# Recognising the helical face of a carrier domain

The site on this carrier domain-containing protein from Actinomycetes posed a problem of mixed chemistry. Nonpolar helical side chains lay among charged ones, beside an acidic loop, and a partner had to cover the former without stranding the latter away from water.

Target sequence: MNKRDTVKAALLEIVNEVAGPVEHLDEDQLLVDQLGLESLHLARLVAVLEMELDTDPFSDTLPITSVRTVGDLLQAYDPVVLPRLGAGEPS

Starting minibinder, 67 residues: PPKYPFFIIPFEYKPGEYIFLLLDENGNLLRAGLLKDHDYTISQDGKTVTITKKSDPDKKYEYTLPN

Backbone model:
């Protein structure tokens, strides 16, 4: 299972405990305001993902507080998602 | 506004498995991980927490508690 799938699976497990059954996660969903996660849930998620992925992407340069959406979380663990679509984005 | 000290909170997320939470003065999560895989030290003045991962003890995460 790739990093993206692992992150989504771990997150979905926690979301199902907190918000009830959901079938999928949209990357635009807010972890706190829409999915109802709190600091303890995020801490559990980070710890589980460190165990499963043997990586800890959060540091002085990438604080956990910068992660607000499902997509932000995925980007933290799998930053290679950046598009090959370099047309016009940097304006 | 006055600042809280940082908190390290152990939590049993499943039987026999503990995590820690490092929170800032506003309750925001700064770092978390498996409790058994990390060491932390508090400086003698109580103002600095240093967290290291046991698998990589040369890599340290230092947090200075506000005065």
């Amino acid at each position: 299972m790739n990093k993206r799938d692992t992150v989504k699976a771990a997150l979905l497990e926690i979301v199902n405990e907190v918000a009830g059954p959901v079938e999928h996660l949209d990357e635009d969903q807010l972890l706190v305001d829409q999915l109802g996660l709190e600091s303890l849930h995020l801490a559990r998620l980070v710890a589980v993902l460190e165990m499963e992925l043997d990586t800890d992407p959060f540091s002085d340069t990438l604080p956990i507080t910068s992660v607000r959406t499902v997509g932000d979380l995925l980007q933290a663990y799998d930053p290679v998602v950046l598009p090959r679509l370099g047309a016009g984005e940097p304006s | 506004p006055p600042k809280y000290p940082f908190f390290i909170i152990p939590f049993e997320y499943k039987p026999g498995e503990y995590i820690f939470l490092l929170l800032d003065e506003n309750g925001n999560l700064l770092r978390a991980g498996l409790l058994k895989d990390h060491d932390y030290t508090i400086s003698q003045d109580g103002k600095t927490v240093t967290i290291t991962k046991k698998s990589d003890p040369d890599k340290k995460y230092e947090y200075t508690l506000p005065n």

All structures and binding outcomes here were computed predictions, not laboratory measurements. Each variant was made by swapping binder residues in the best design so far and was compared with that design.

## 1. I9Y + Y13I + Y61E

With these swaps, the binder was predicted to bind far better. Y9 gained a contact with target L40, which binder F11 released. Position 13 moved from target R44 and V48 to M51, and E61 settled against target S59. Binder L34 gained packing and a backbone hydrogen bond with target E50, while binder K53 lost its salt bridge there. No single swap could be credited, and all three were kept.

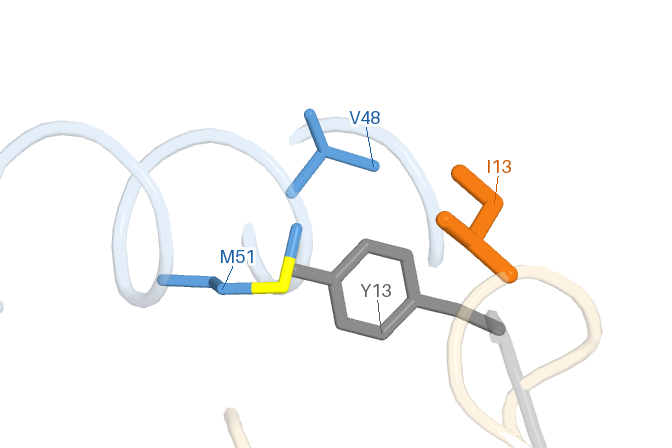
Y13I near target V48 and M51, with the old binder laid onto the new pose, the old side chain gray, the new one orange and target residues blue. The close-ups each come from a single predicted structure, whose polar contacts are dashed; the discussion ignores those that don't recur across predictions.

## 2. Y9F + N28L + L29F

Given these swaps, the model expected diminished binding. F9 still met target L40, and position 28 still only grazed target S39. F29 kept leucine's contacts and added target V46 and a backbone hydrogen bond to S39, but binder L21 lost target L40. The larger ring may have disturbed neighbouring packing.

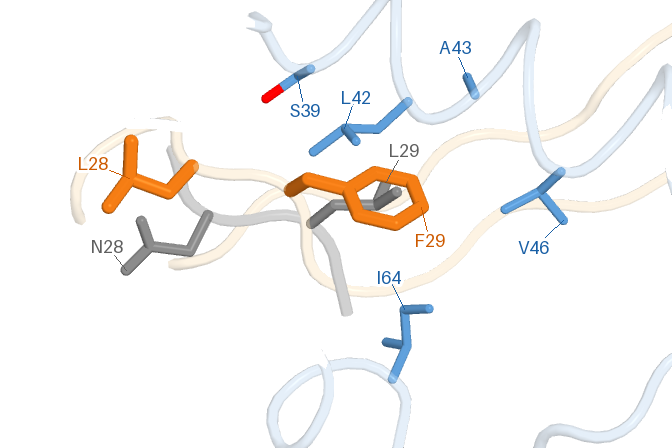
L29F and N28L with target S39, L42, A43, V46 and I64.

## 3. L23V + L29I

This pair was predicted to impair binding severely. Binder L29 had rested on target S39, L42, A43 and I64; isoleucine lost L42, and V23 gave up a marginal contact with S39. Branching nearer the backbone may have fitted this patch poorly, although L29I was not tested alone.

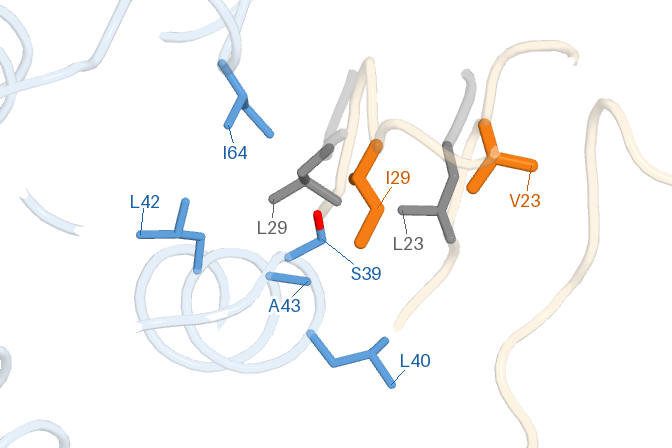
L29I and L23V with target S39, L40, L42, A43 and I64.

## 4. E12K

Given E12K, the binder was expected to bind much as before. Reversing the charge removed a salt bridge to target R44 and left no steady contact, suggesting that this ion pair contributed little. The swap was not kept.

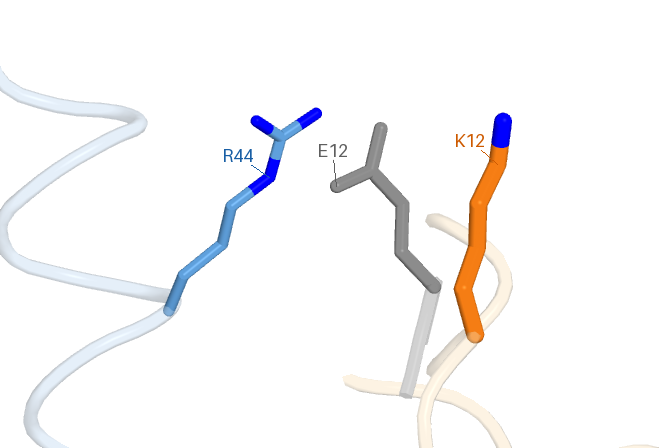
E12K with target R44.

## 5. E12V + L29R

With this pair, the complex was predicted to be far less stable, and the binder could not be placed reliably. Losing the bridge from binder E12 to target R44 had already been tolerated, so the likelier cause was a charged arginine where leucine had met nonpolar target L42, A43 and I64.

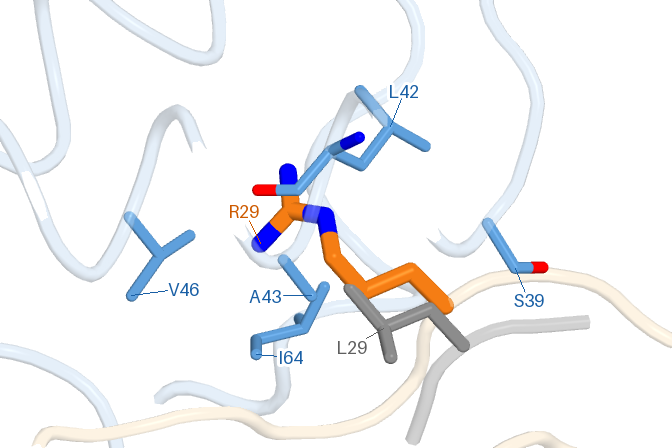
L29R laid onto the earlier design's pose, near target S39, L42, A43, V46 and I64.

## 6. K14F + N28K

The computed outcome of these swaps was a steep decline in binding. Binder K14 had lain against target M51, and binder N28 had brushed target S39. No dependable arrangement emerged, and those modest contacts did not explain the loss.

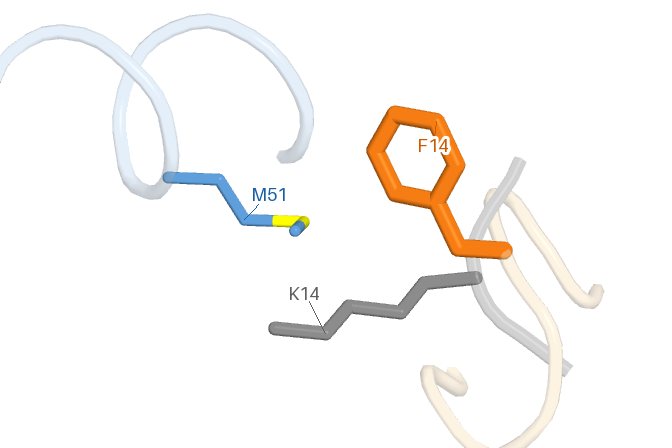
K14F with target M51.

## 7. G27R + L30F + D37T

With these swaps, the binder was predicted to bind far worse, and its position became uncertain. G27 had made a backbone hydrogen bond to target S39, L30 had skimmed target I64 and T65, and D37 had sat near target E50. Replacing flexible glycine may have strained the loop, though the effects were not separated.

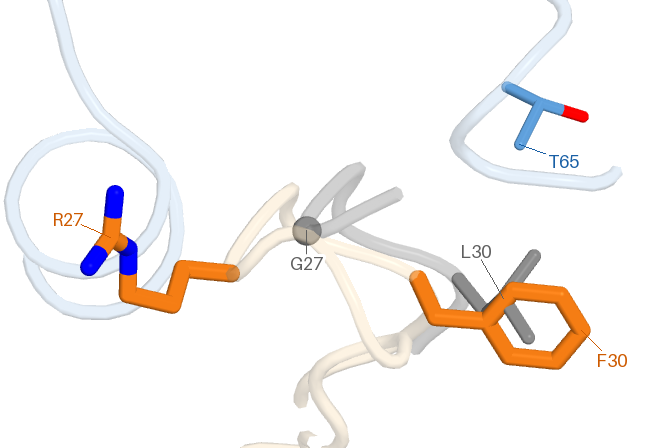
G27R and L30F laid onto the earlier design's pose, near target T65.

## 8. I13E + D37N

For this pair, the model expected improved binding. Binder E13 traded packing on target M51 for a salt bridge to R44 and contact with V48. N37 hydrogen-bonded to target E50, where aspartate had brought two negative charges together. Added attraction, relieved repulsion or both could have helped. Both swaps were carried forward.

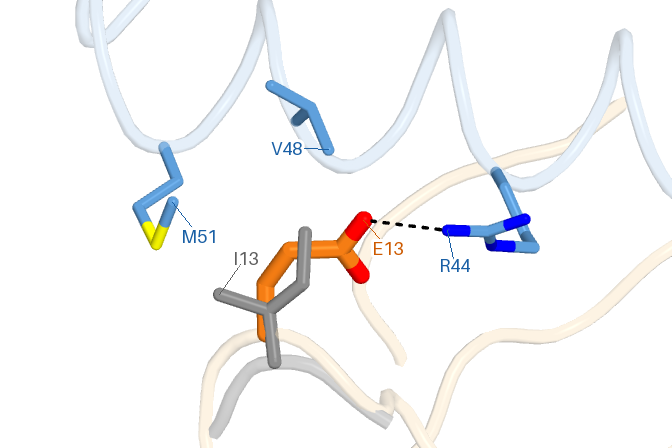
I13E with target R44, V48 and M51.

## 9. E13K + I51V

These swaps made little difference to predicted binding. Binder K13 lost the bridge to target R44 but formed one with the target's own E13 and packed against target V48 and M51. Either charge could apparently find a partner. Binder position 51 stayed out of contact, and neither swap was kept.

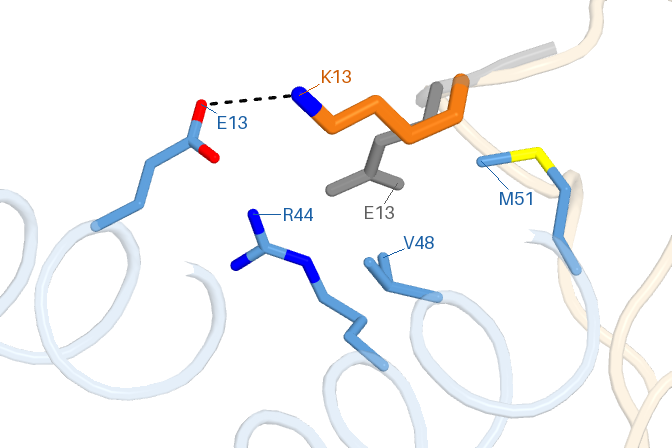
Binder E13K with target E13, R44, V48 and M51.

## 10. R31Y

Given R31Y, the binder was expected to bind about as well. Tyrosine lost the salt bridge to target D56 and the hydrogen bond to the backbone of target F58, yet still packed against F58. Its ring may have compensated for the polar contacts. Arginine stayed.

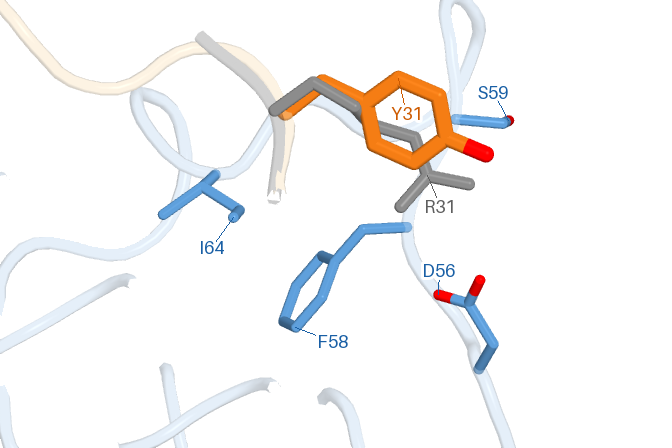
R31Y with target D56, F58, S59 and I64.

## 11. H38R

Once the binder acquired H38R, the modelled complex was more stable. Histidine had hydrogen-bonded to target D56, whereas arginine formed salt bridges with both E50 and D56. A long, positive side chain plausibly suited these two acids. Binder K53 also bridged to target D56, though some contacts elsewhere lapsed. H38R joined the best design so far.

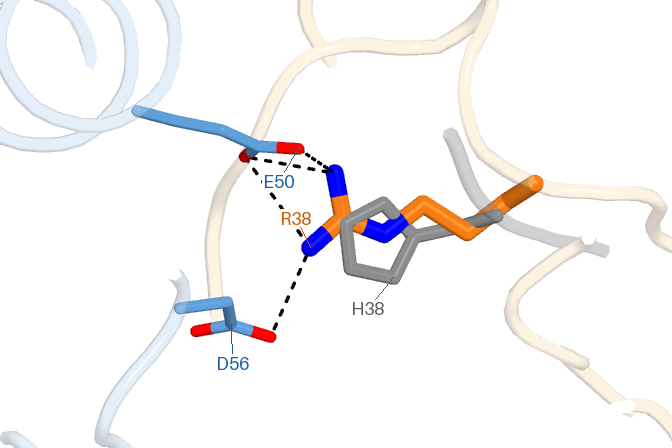
H38R with target E50 and D56.

## 12. Y9R + L34A

The predicted outcome of this pair was a decline in binding. R9 scarcely reached target L40, where tyrosine had packed. A34 retained target A47, M51 and the backbone hydrogen bond to E50, but no longer packed against E50, and binder A32 lost target V46. Thinner packing at either site could have been responsible.

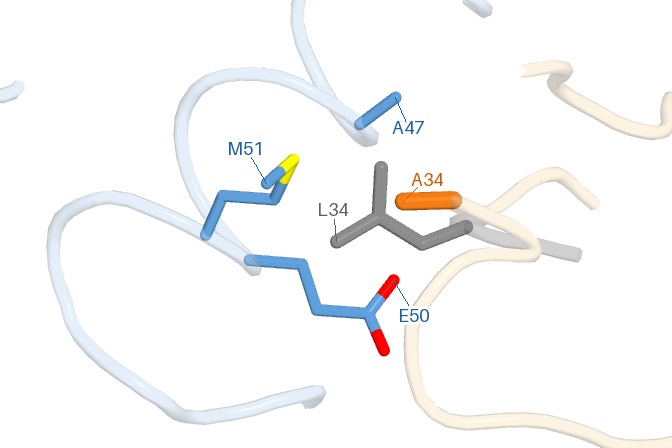
L34A with target A47, E50 and M51.

## 13. R38V

With R38V, the binder was predicted to bind worse. Short, neutral valine reached neither target E50 nor D56, and binder K53 also lost its bridge to target D56. This supported the inference that position 38 benefited from length and positive charge.

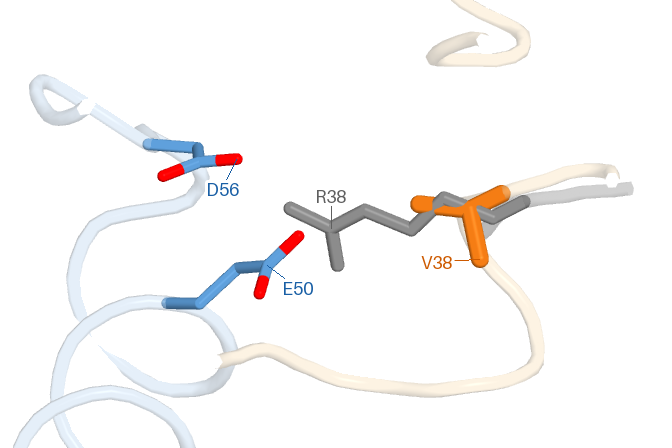
R38V with target E50 and D56.

## 14. A32V + L34W

Given these swaps, the model expected greatly diminished binding. V32 met target A43 and V46, as alanine had, while W34 kept target E50 and M51 but lost A47. Binder K53 also left target D56. Extra bulk may have kept the strand from seating closely against the helix.

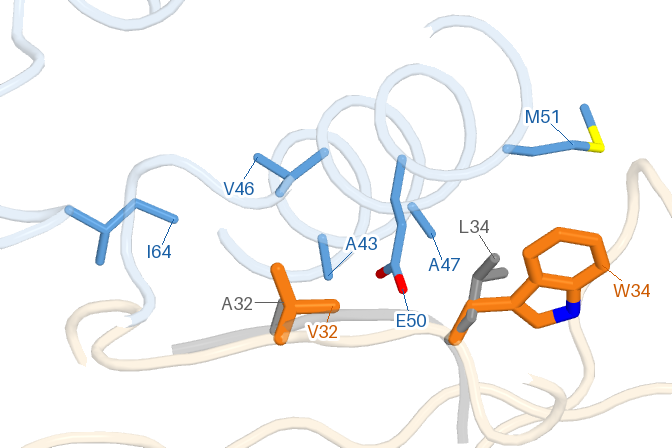
L34W and A32V with target A43, V46, A47, E50 and M51.

## 15. I19T

I19T left predicted binding about the same. The smaller, more polar threonine kept target A47 and lost A43, suggesting that this position did not need isoleucine's full nonpolar surface. It was not adopted.

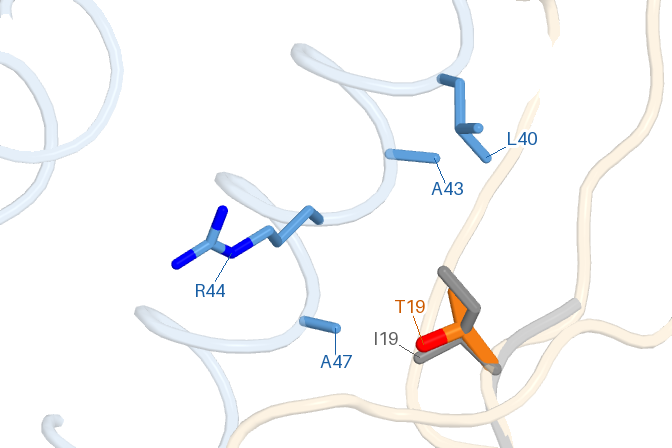
I19T with target L40, A43, R44 and A47.

## 16. P1S + E62I

Given this pair, the binder was predicted to bind better. Neither position touched the target steadily, before or after. Binder R31 gained packing on target S59 and binder K53 lost its contacts with target D56, which did not clearly explain the gain. Both swaps were kept.

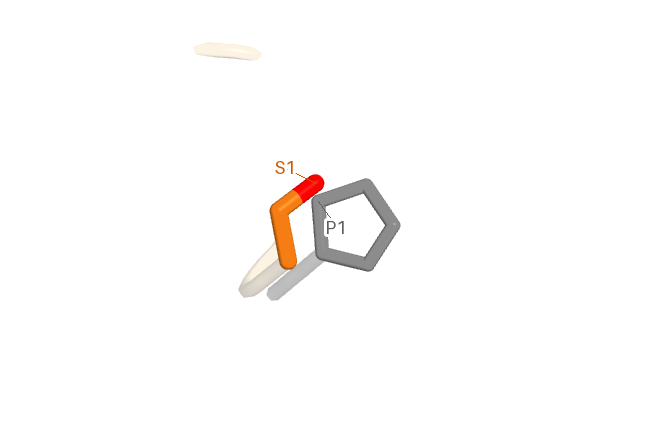
P1S, with no target residue close enough to be drawn.

## 17. L34F

With L34F, the complex was predicted to be less stable. Like tryptophan, phenylalanine kept target E50 and M51 but lost A47. This lone swap suggested that branched leucine fitted the helix better than a flat ring.

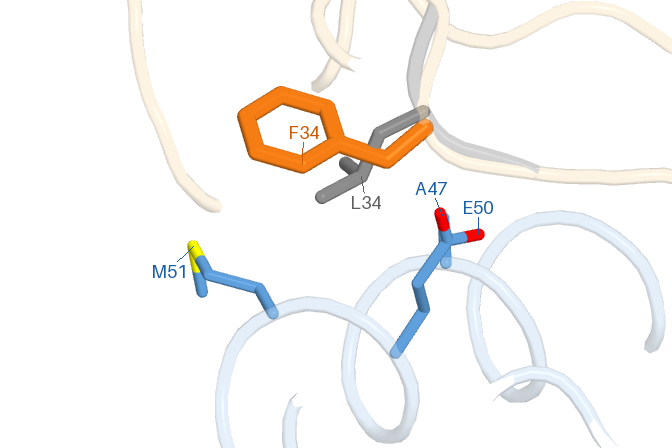
L34F with target A47, E50 and M51.

## 18. L30Y + A32L + G33S

The computed outcome of these swaps was a large decline in binding, with no trustworthy placement. A32 had rested on target A43 and V46, while L30 and G33 had made only glancing contacts. All three side chains grew, possibly crowding the strand against the target.

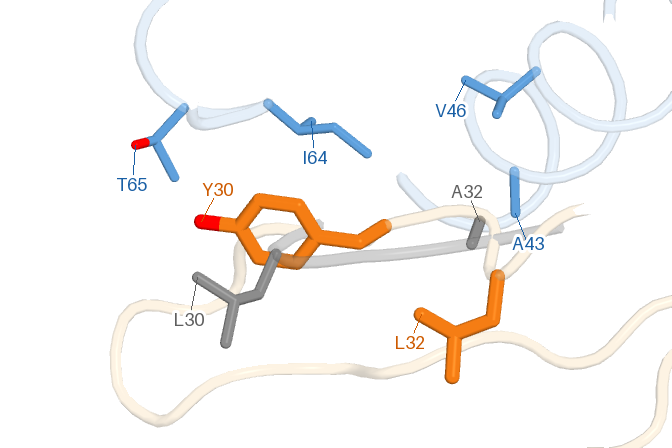
A32L and L30Y laid onto the earlier design's pose, near target A43, V46, I64 and T65.

## What the target wants from a binder

Variant 16 was the best overall, carrying P1S + I9Y + Y13E + D37N + H38R + Y61E + E62I relative to the start. It was predicted to bind far better than the starting design, through a confidently modelled interface.

Final sequence: SPKYPFFIYPFEEKPGEYIFLLLDENGNLLRAGLLKNRDYTISQDGKTVTITKKSDPDKKEIYTLPN

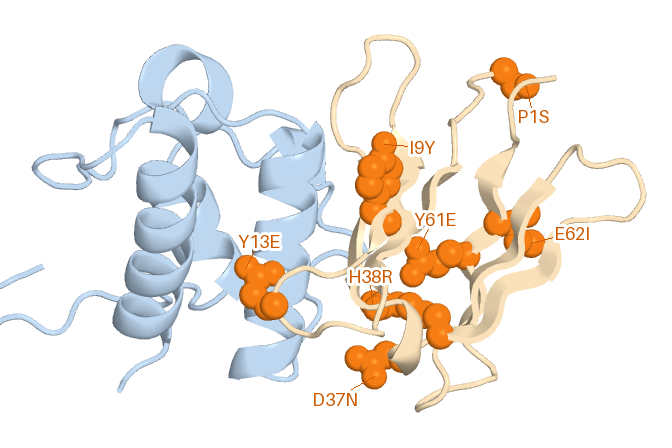
The final complex, with the target pale blue, the binder pale orange and side chains that differ from the start as orange spheres.

The predictions favored a closely fitted aliphatic centre: binder L29 on target L42, A43 and I64, binder A32 on target A43 and V46, and binder L34 on target A47, E50 and M51. Backbone hydrogen bonds to target S39 and E50 flanked it, and binder Y9 covered target L40. Of these side-chain preferences, only position 34 was tested alone.

At the acidic edge, they favored arginine at binder position 38, spanning target E50 and D56, and possibly a neutral hydrogen-bonding residue at 37. Binder positions 12, 13, 19 and 31 tolerated alternatives. The predictions argued against an aromatic ring at 34 or a short nonpolar residue at 38 and, less directly, against enlarging A32 or replacing G27 or L29.